Side-chain substitutions in a minibinder designed against the toxin CcdB

The target was the toxin CcdB from Rhodobacterales, represented by a sequence that may cover only one domain. The binding site combined a helix, short stretches of strand and neighbouring loops, and offered hydrophobic side chains alongside polar and charged groups.

Target sequence: MVRQFDVYQLRSRAYVLVLRNDLLEEFPLIPVASLEPLDTPYAAIRGLQPEIELGDLRLRLAPHVLATALPSELDTHIGNVPEHRDAIVRAFDVLLAGV

Starting sequence of the 85-residue minibinder: SEEEEEKLKKAEEFGKEVKEELREILKEYMKEGEDGRQAYIIWMAYSSYAKRRALYLNEEEREKLREELVSFVRRLAKKLKEASQ

This is the structural model for those sequences.
């Protein structure tokens, strides 16, 4: 079952963060954001691109790099990051305020 | 080629139309809080999806995709409205 803030690795080896609220589970086209290697260039805007830590993985959220996935495309479940909820929410609030 | 350039132009025009169409459905929910974040996320993600898919679709297939995405987003908007009541 796909849950909000799940981290998956796609068959392409890219990491994604599931954004869909759990109450919207019935809608199979799932919004995801990219989780990028830390050496990926990023915007130096406070709060926009937080670091996400999951086990030995350290990745950077790119909330402006959004895609969709069907459940069948979410290849490998890596974990869930509820401890990063506030940082993730802030990142999207920064985007929403700046629009 | 001229044919490839025309396909790109039509796909971009389609993407802009879908993005605006989805925005019109979701804009009243793009407010602070969880529902607003979800509305924004859905709008941007689904619009990006439509633009990318349009590059590989003919006109009939693009119109079918538009109808499917609008239908999904209308159901999502209805769900968001019910949750706020």
């Amino acid at each position: 079952m796909v849950r909000q803030f799940d981290v998956y690795q796609l068959r392409s080896r890219a990491y994604v963060l599931v954004l869909r609220n759990d109450l919207l589970e019935e809608f199979p086209l799932i919004p995801v954001a990219s989780l990028e290697p830390l050496d990926t260039p990023y915007a130096a805007i406070r709060g926009l691109q937080p670091e996400i830590e999951l086990g030995d993985l350290r990745l950077r959220l790119a909330p402006h790099v959004l895609a969709t996935a069907l459940p069948s495309e979410l290849d490998t479940h890596i974990g869930n990051v509820p401890e990063h909820r506030d940082a993730i929410v802030r990142a999207f609030d920064v985007l929403l305020a700046g629009v | 080629s001229e044919e490839e350039e025309e396909k790109l132009k039509k796909a971009e025009e389609f993407g802009k139309e879908v993005k605006e169409e989805l925005r019109e459905i979701l804009k009243e929910y793009m407010k602070e809080g969880e529902d607003g974040r979800q509305a924004y996320i859905i709008w941007m993600a689904y619009s990006s999806y439509a633009k990318r898919r349009a590059l590989y679709l003919n006109e009939e297939e693009r119109e079918k995709l538009r109808e499917e995405l609008v239908s999904f987003v209308r159901r999502l908007a209805k769900k968001l409205k019910e949750a706020s009541q």

All structures and binding effects described here were computed and would need to be confirmed by experiment.

In the starting model, helix 2 of the binder lay across target Leu19, Asn21, Leu29 and Pro31 and reached the target helix bearing Phe92 and Asp93. Binder helix 3 met the target loop from Leu23 to Phe27. Each mutant was made from, and compared with, the best design so far, termed the incumbent. All substitutions were in the binder.

The first mutant carried p.Gln38His in helix 2: a far worse binder by prediction. The original glutamine hydrogen-bonded to the backbone of target Leu19 and Asn21 and rested against Arg20 and Asn21. The mutant could not be placed reliably on the target, so its contacts were unknown. A rigid imidazole ring may have been unable to reproduce the geometry of the flexible amide.

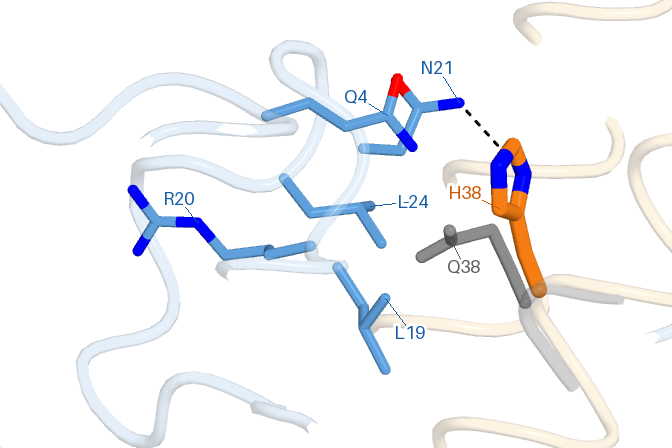
The p.Gln38His site, with the old side chain in gray, the new one in orange and target residues, including Leu19, Arg20 and Asn21, in blue. Dashes in these pictures mark polar contacts in a single prediction; the text follows the consensus of the predictions, so the two can differ.

With p.Gln38Tyr, the binder was predicted to hold the target far less tightly. No dependable model of the complex emerged. Tyrosine can form hydrogen bonds, but its hydroxyl sits at the end of a bulky ring and was probably ill placed for the target backbone that glutamine had engaged.

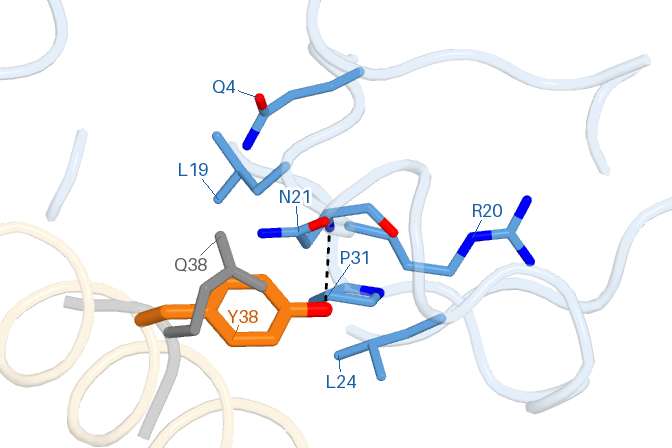
The p.Gln38Tyr substitution beside target Leu19, Arg20, Asn21 and Pro31.

The helix 2 substitution p.Tyr46Phe, compared with the incumbent, was predicted to reduce affinity sharply. Phenylalanine kept the ring's contacts with target Leu29 and Thr68 but, lacking the hydroxyl, lost the hydrogen bond to the Leu29 backbone. Binder Glu34 also lost its hydrogen bond to target Gln4. Because the packing survived, the result suggested that the hydroxyl was an important anchor.

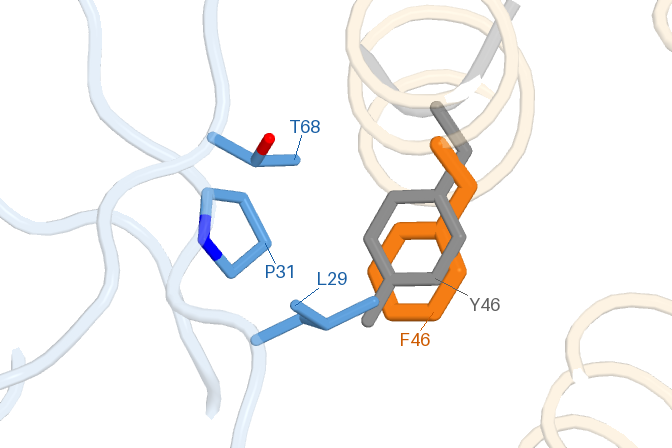
The p.Tyr46Phe substitution with target Leu29, Pro31 and Thr68.

Modelled binding after p.Gln38Val was much worse than that of the incumbent. The mutant's position on the target was uncertain. Valine is short, branched and nonpolar, and its side chain cannot replace the hydrogen bonds to target Leu19 and Asn21. Excess bulk alone therefore seemed unlikely to account for the sensitivity of this position.

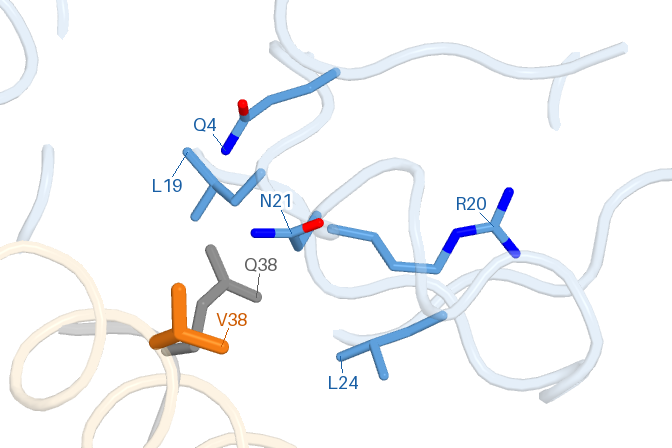
The p.Gln38Val substitution near target Leu19, Arg20, Asn21 and Leu24.

Our model estimated that p.Glu34Gln, in helix 2, greatly diminished binding. Glutamate had hydrogen-bonded to target Gln4 and Asn21, whereas glutamine only grazed Asn21. The hydrogen bond from binder Lys79 to the backbone of target Leu23 also disappeared. Glutamate and glutamine are nearly the same size, so the target's amides may have favored a charged carboxylate as their acceptor.

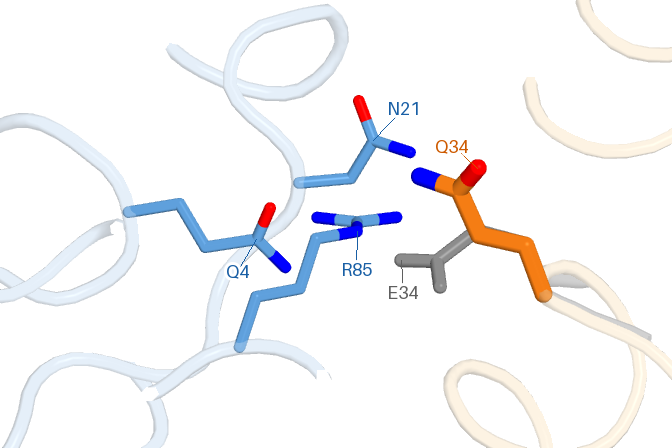
The p.Glu34Gln substitution with target Gln4, Asn21 and Arg85.

Next came p.Ala45Leu, also in helix 2: a much poorer predicted binder. The alanine methyl group had sat against target Pro31, and no trustworthy bound arrangement was found for the mutant. The helix probably approached the target too closely here to accommodate leucine, despite the hydrophobic surroundings.

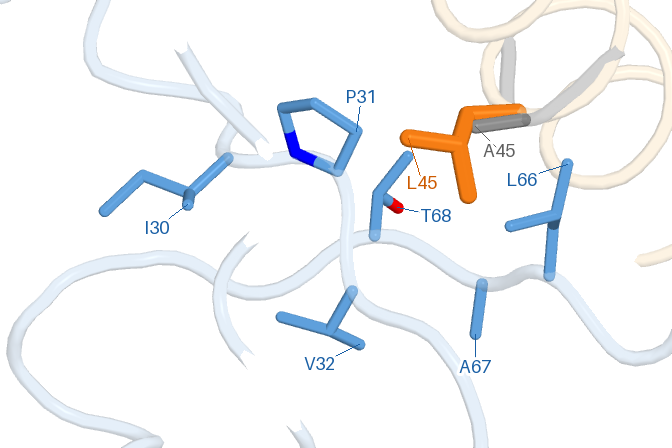
The p.Ala45Leu mutant laid onto the earlier design's pose, with target Ile30 to Val32 and Leu66 to Thr68.

With p.Tyr49Ile, one turn further along helix 2, the modelled binder appeared to bind much less tightly. Tyrosine had lain against target Leu29, but the mutant's contacts could not be established. A smaller, branched side chain may have been a poor replacement for the broad aromatic face that covered this leucine.

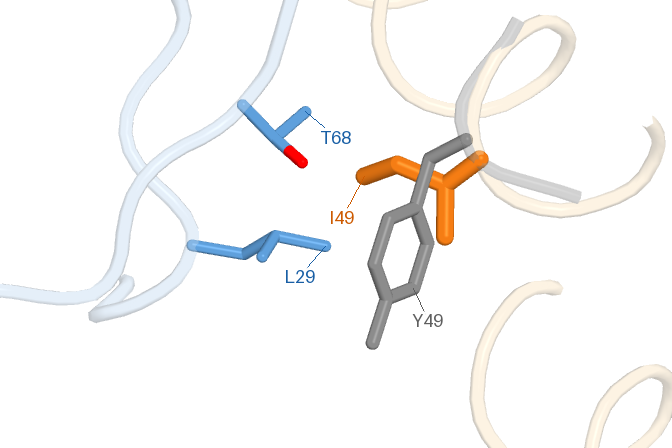
The p.Tyr49Ile mutant superimposed on the earlier design's pose, with target Leu29 and Thr68.

Relative to the incumbent, p.Arg52Lys in helix 2 was predicted to enhance affinity. Arginine had only brushed target Leu66 and Ala67, and lysine, which retains the positive charge, made no persistent contact with the target. The contacts did not explain the gain. This mutant replaced the starting design as the incumbent, and Lys52 was carried forward.

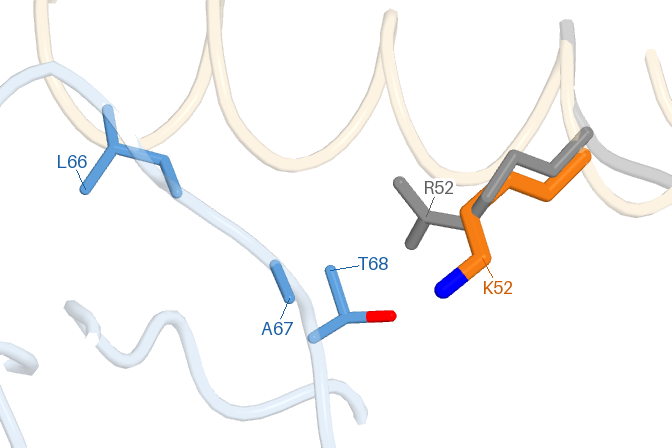
The p.Arg52Lys substitution with target Leu66, Ala67 and Thr68.

Computed binding after p.Gln38Leu fell far below that of the incumbent. The bound arrangement was unresolved. Leucine approaches glutamine in size but has no polar group to offer the backbone of target Leu19 and Asn21. Together with the histidine, tyrosine and valine mutants, it suggested that this site required both the shape and the hydrogen bonding of glutamine.

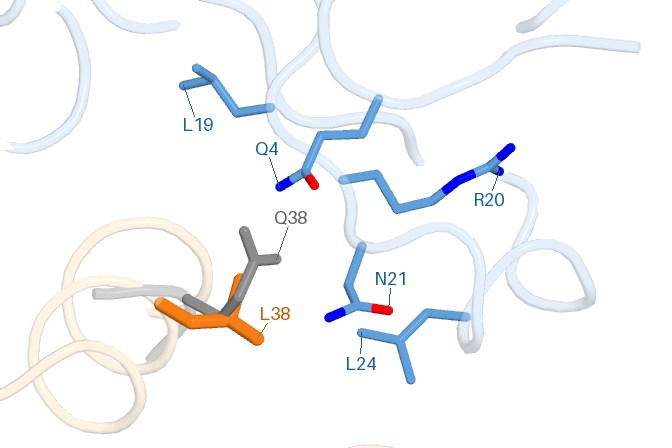
The p.Gln38Leu substitution beside target Leu19, Arg20 and Asn21.

The calculations indicated that p.Ile41Val, in helix 2, severely weakened binding. Isoleucine had nestled among target Leu19, Pro31 and Phe92, where loop, strand and helix came together. The mutant yielded no reliable complex. Valine is only one carbon smaller, so the result implied that this hydrophobic patch needed the full reach of isoleucine.

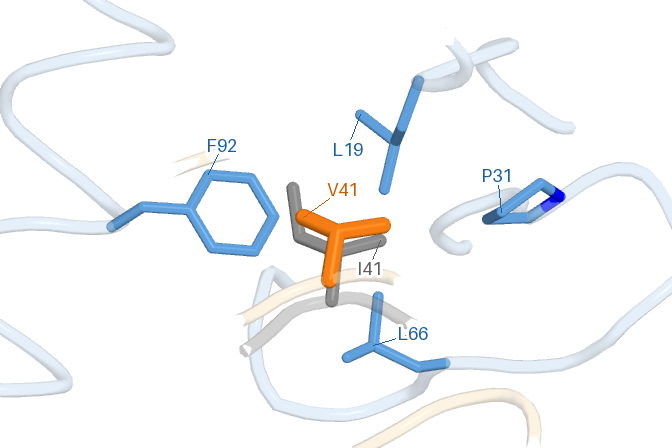
The p.Ile41Val substitution among target Leu19, Pro31, Leu66 and Phe92.

The following mutant carried p.Glu34Asn: a far weaker binder in the model. In the incumbent, glutamate hydrogen-bonded to target Asn21. Asparagine lost that bond and made only a glancing contact with target Arg85, while binder Gln38 ceased to pack against target Arg20. Since the longer glutamine had also fared badly, loss of the carboxylate was a likelier common cause than length alone.

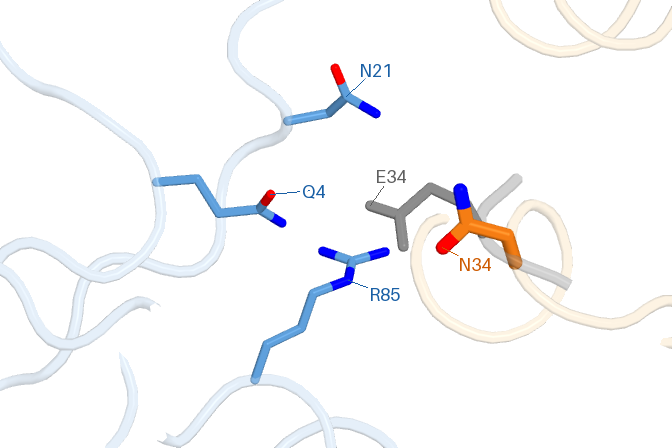
The p.Glu34Asn substitution near target Gln4, Asn21 and Arg85.

With p.Ile42Val, in helix 2, the binder was expected to bind less tightly. Isoleucine had packed against target Pro31, which valine scarcely reached, and binder Arg37 lost its contact with target Phe92. The penalty was smaller than for the same change at position 41, perhaps because Ile42 engaged less of the hydrophobic patch.

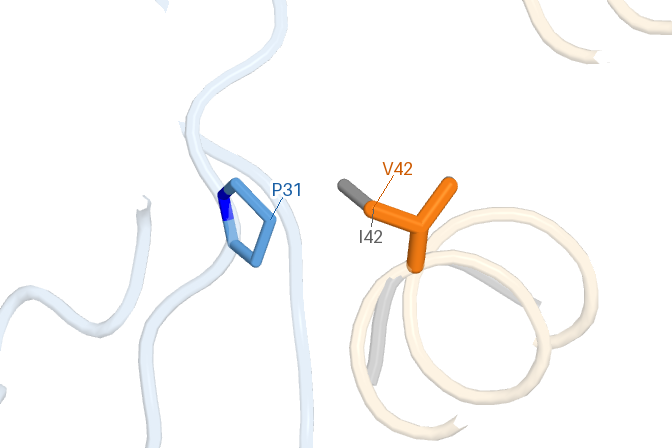
The p.Ile42Val substitution beside target Pro31.

Compared with the incumbent, p.Arg37Lys in helix 2 was predicted to lower affinity greatly. Arginine had formed a salt bridge with target Asp93 and lain along Val89 and Phe92, although it was also near the like charge of target Arg85. The lysine mutant could not be positioned with any certainty. Positive charge alone was apparently insufficient, possibly because the longer arginine, with its flat guanidinium group, could pack and pair at once.

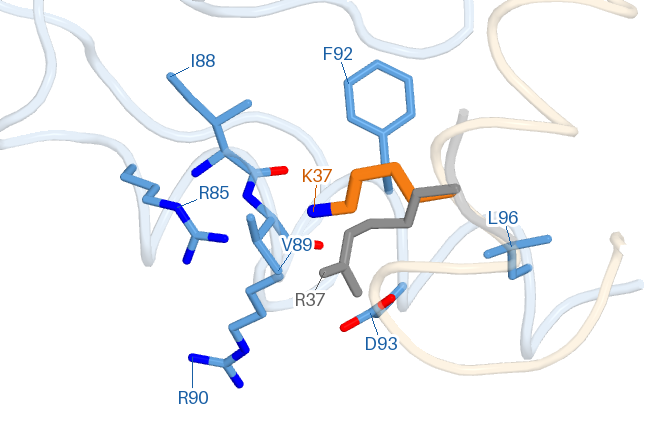
The p.Arg37Lys mutant laid onto the earlier design's pose, with target residues including Arg85, Val89, Phe92 and Asp93.

Predicted binding after p.Ala83Met, near the end of helix 3, was far better than that of the incumbent. Alanine had made no lasting contact with the target, whereas methionine reached target Leu23 and Leu24. Its long, flexible, nonpolar side chain probably extended the interface by covering these loop leucines. The mutant became the incumbent, carrying both Lys52 and Met83.

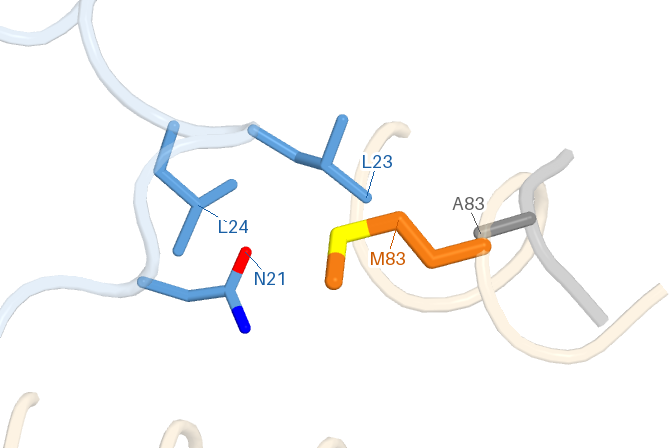
The p.Ala83Met substitution with target Asn21, Leu23 and Leu24.

Our model estimated that p.Phe72Leu, in helix 3, boosted binding. Phenylalanine had contacted target Phe27, Pro28 and Leu29, and leucine retained Phe27 and Leu29 while giving up Pro28. The smaller hydrophobic side chain may have fitted more comfortably against the loop, although the contacts alone did not account for the improvement. Leu72 joined Lys52 and Met83 in the new incumbent.

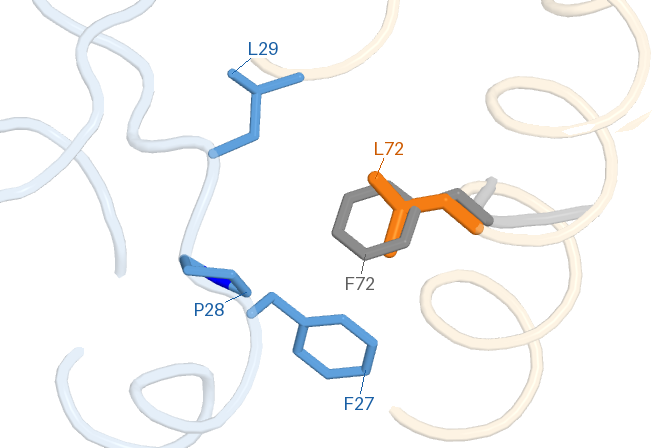
The p.Phe72Leu substitution beside target Phe27, Pro28 and Leu29.

Another helix 3 mutant carried p.Ser84Ala: essentially no change in predicted binding. Neither serine nor alanine engaged the target in a sustained way, consistent with a position outside the interface. The incumbent was retained with Ser84.

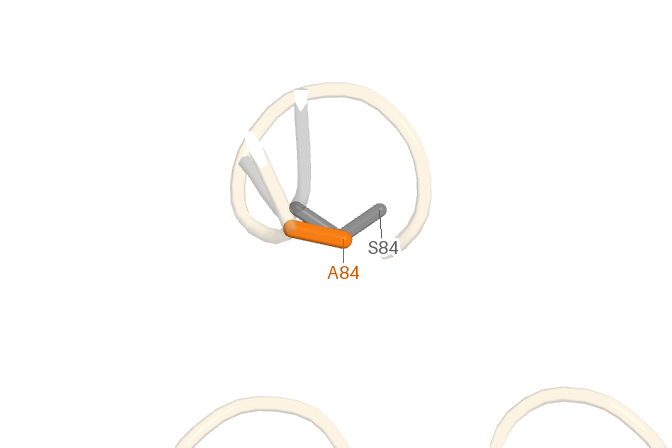
The p.Ser84Ala substitution, with no target residue near enough to be drawn.

The best design overall combined p.Arg52Lys, p.Phe72Leu and p.Ala83Met. It was predicted to bind far better than the starting design, and its interface was modelled with confidence.

Final sequence: SEEEEEKLKKAEEFGKEVKEELREILKEYMKEGEDGRQAYIIWMAYSSYAKKRALYLNEEEREKLREELVSLVRRLAKKLKEMSQ

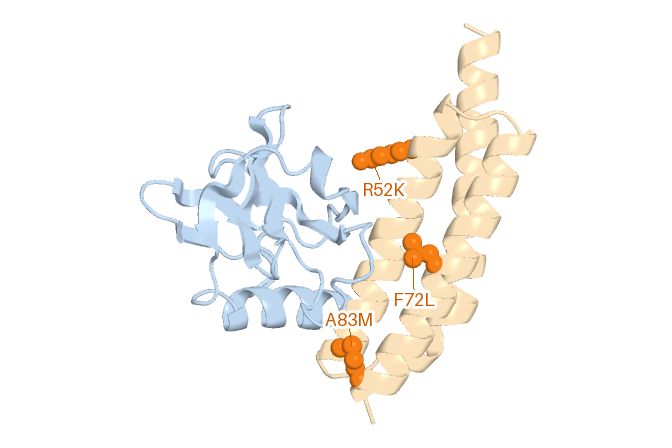
The whole final complex, with the target in pale blue, the binder in pale orange and the side chains that differ from the start as orange spheres.

Taken together, the predictions favored a binder whose helix 2 placed specific polar groups around a closely fitted hydrophobic centre. The preferred polar groups were the Glu34 carboxylate for target Gln4 and Asn21, the Arg37 guanidinium for target Asp93, the Gln38 amide for the backbone of target Leu19 and Asn21, and the Tyr46 hydroxyl for the backbone of target Leu29. Around target Pro31, the predictions favored isoleucine at binder positions 41 and 42 and a small alanine at 45, with the aromatic Tyr49 over target Leu29. Binder Tyr40 and Met44 added packing against target Leu95, Leu96 and Val99 and against target Leu66, respectively, but were not varied.

On helix 3, the predictions favored flexible nonpolar side chains facing the target loop: leucine at 72 against target Phe27 and Leu29, and methionine at 83 against target Leu23 and Leu24. Binder Arg75, Leu76 and Lys79 also lined this loop, the last pairing with target Glu26, and likewise went untested. Lysine was preferred to arginine at the peripheral position 52 of helix 2, for no evident structural reason. The changes to avoid, according to the models, were enlarging Ala45, trimming the isoleucines or Tyr49, and replacing the polar anchors, even with their closest chemical relatives.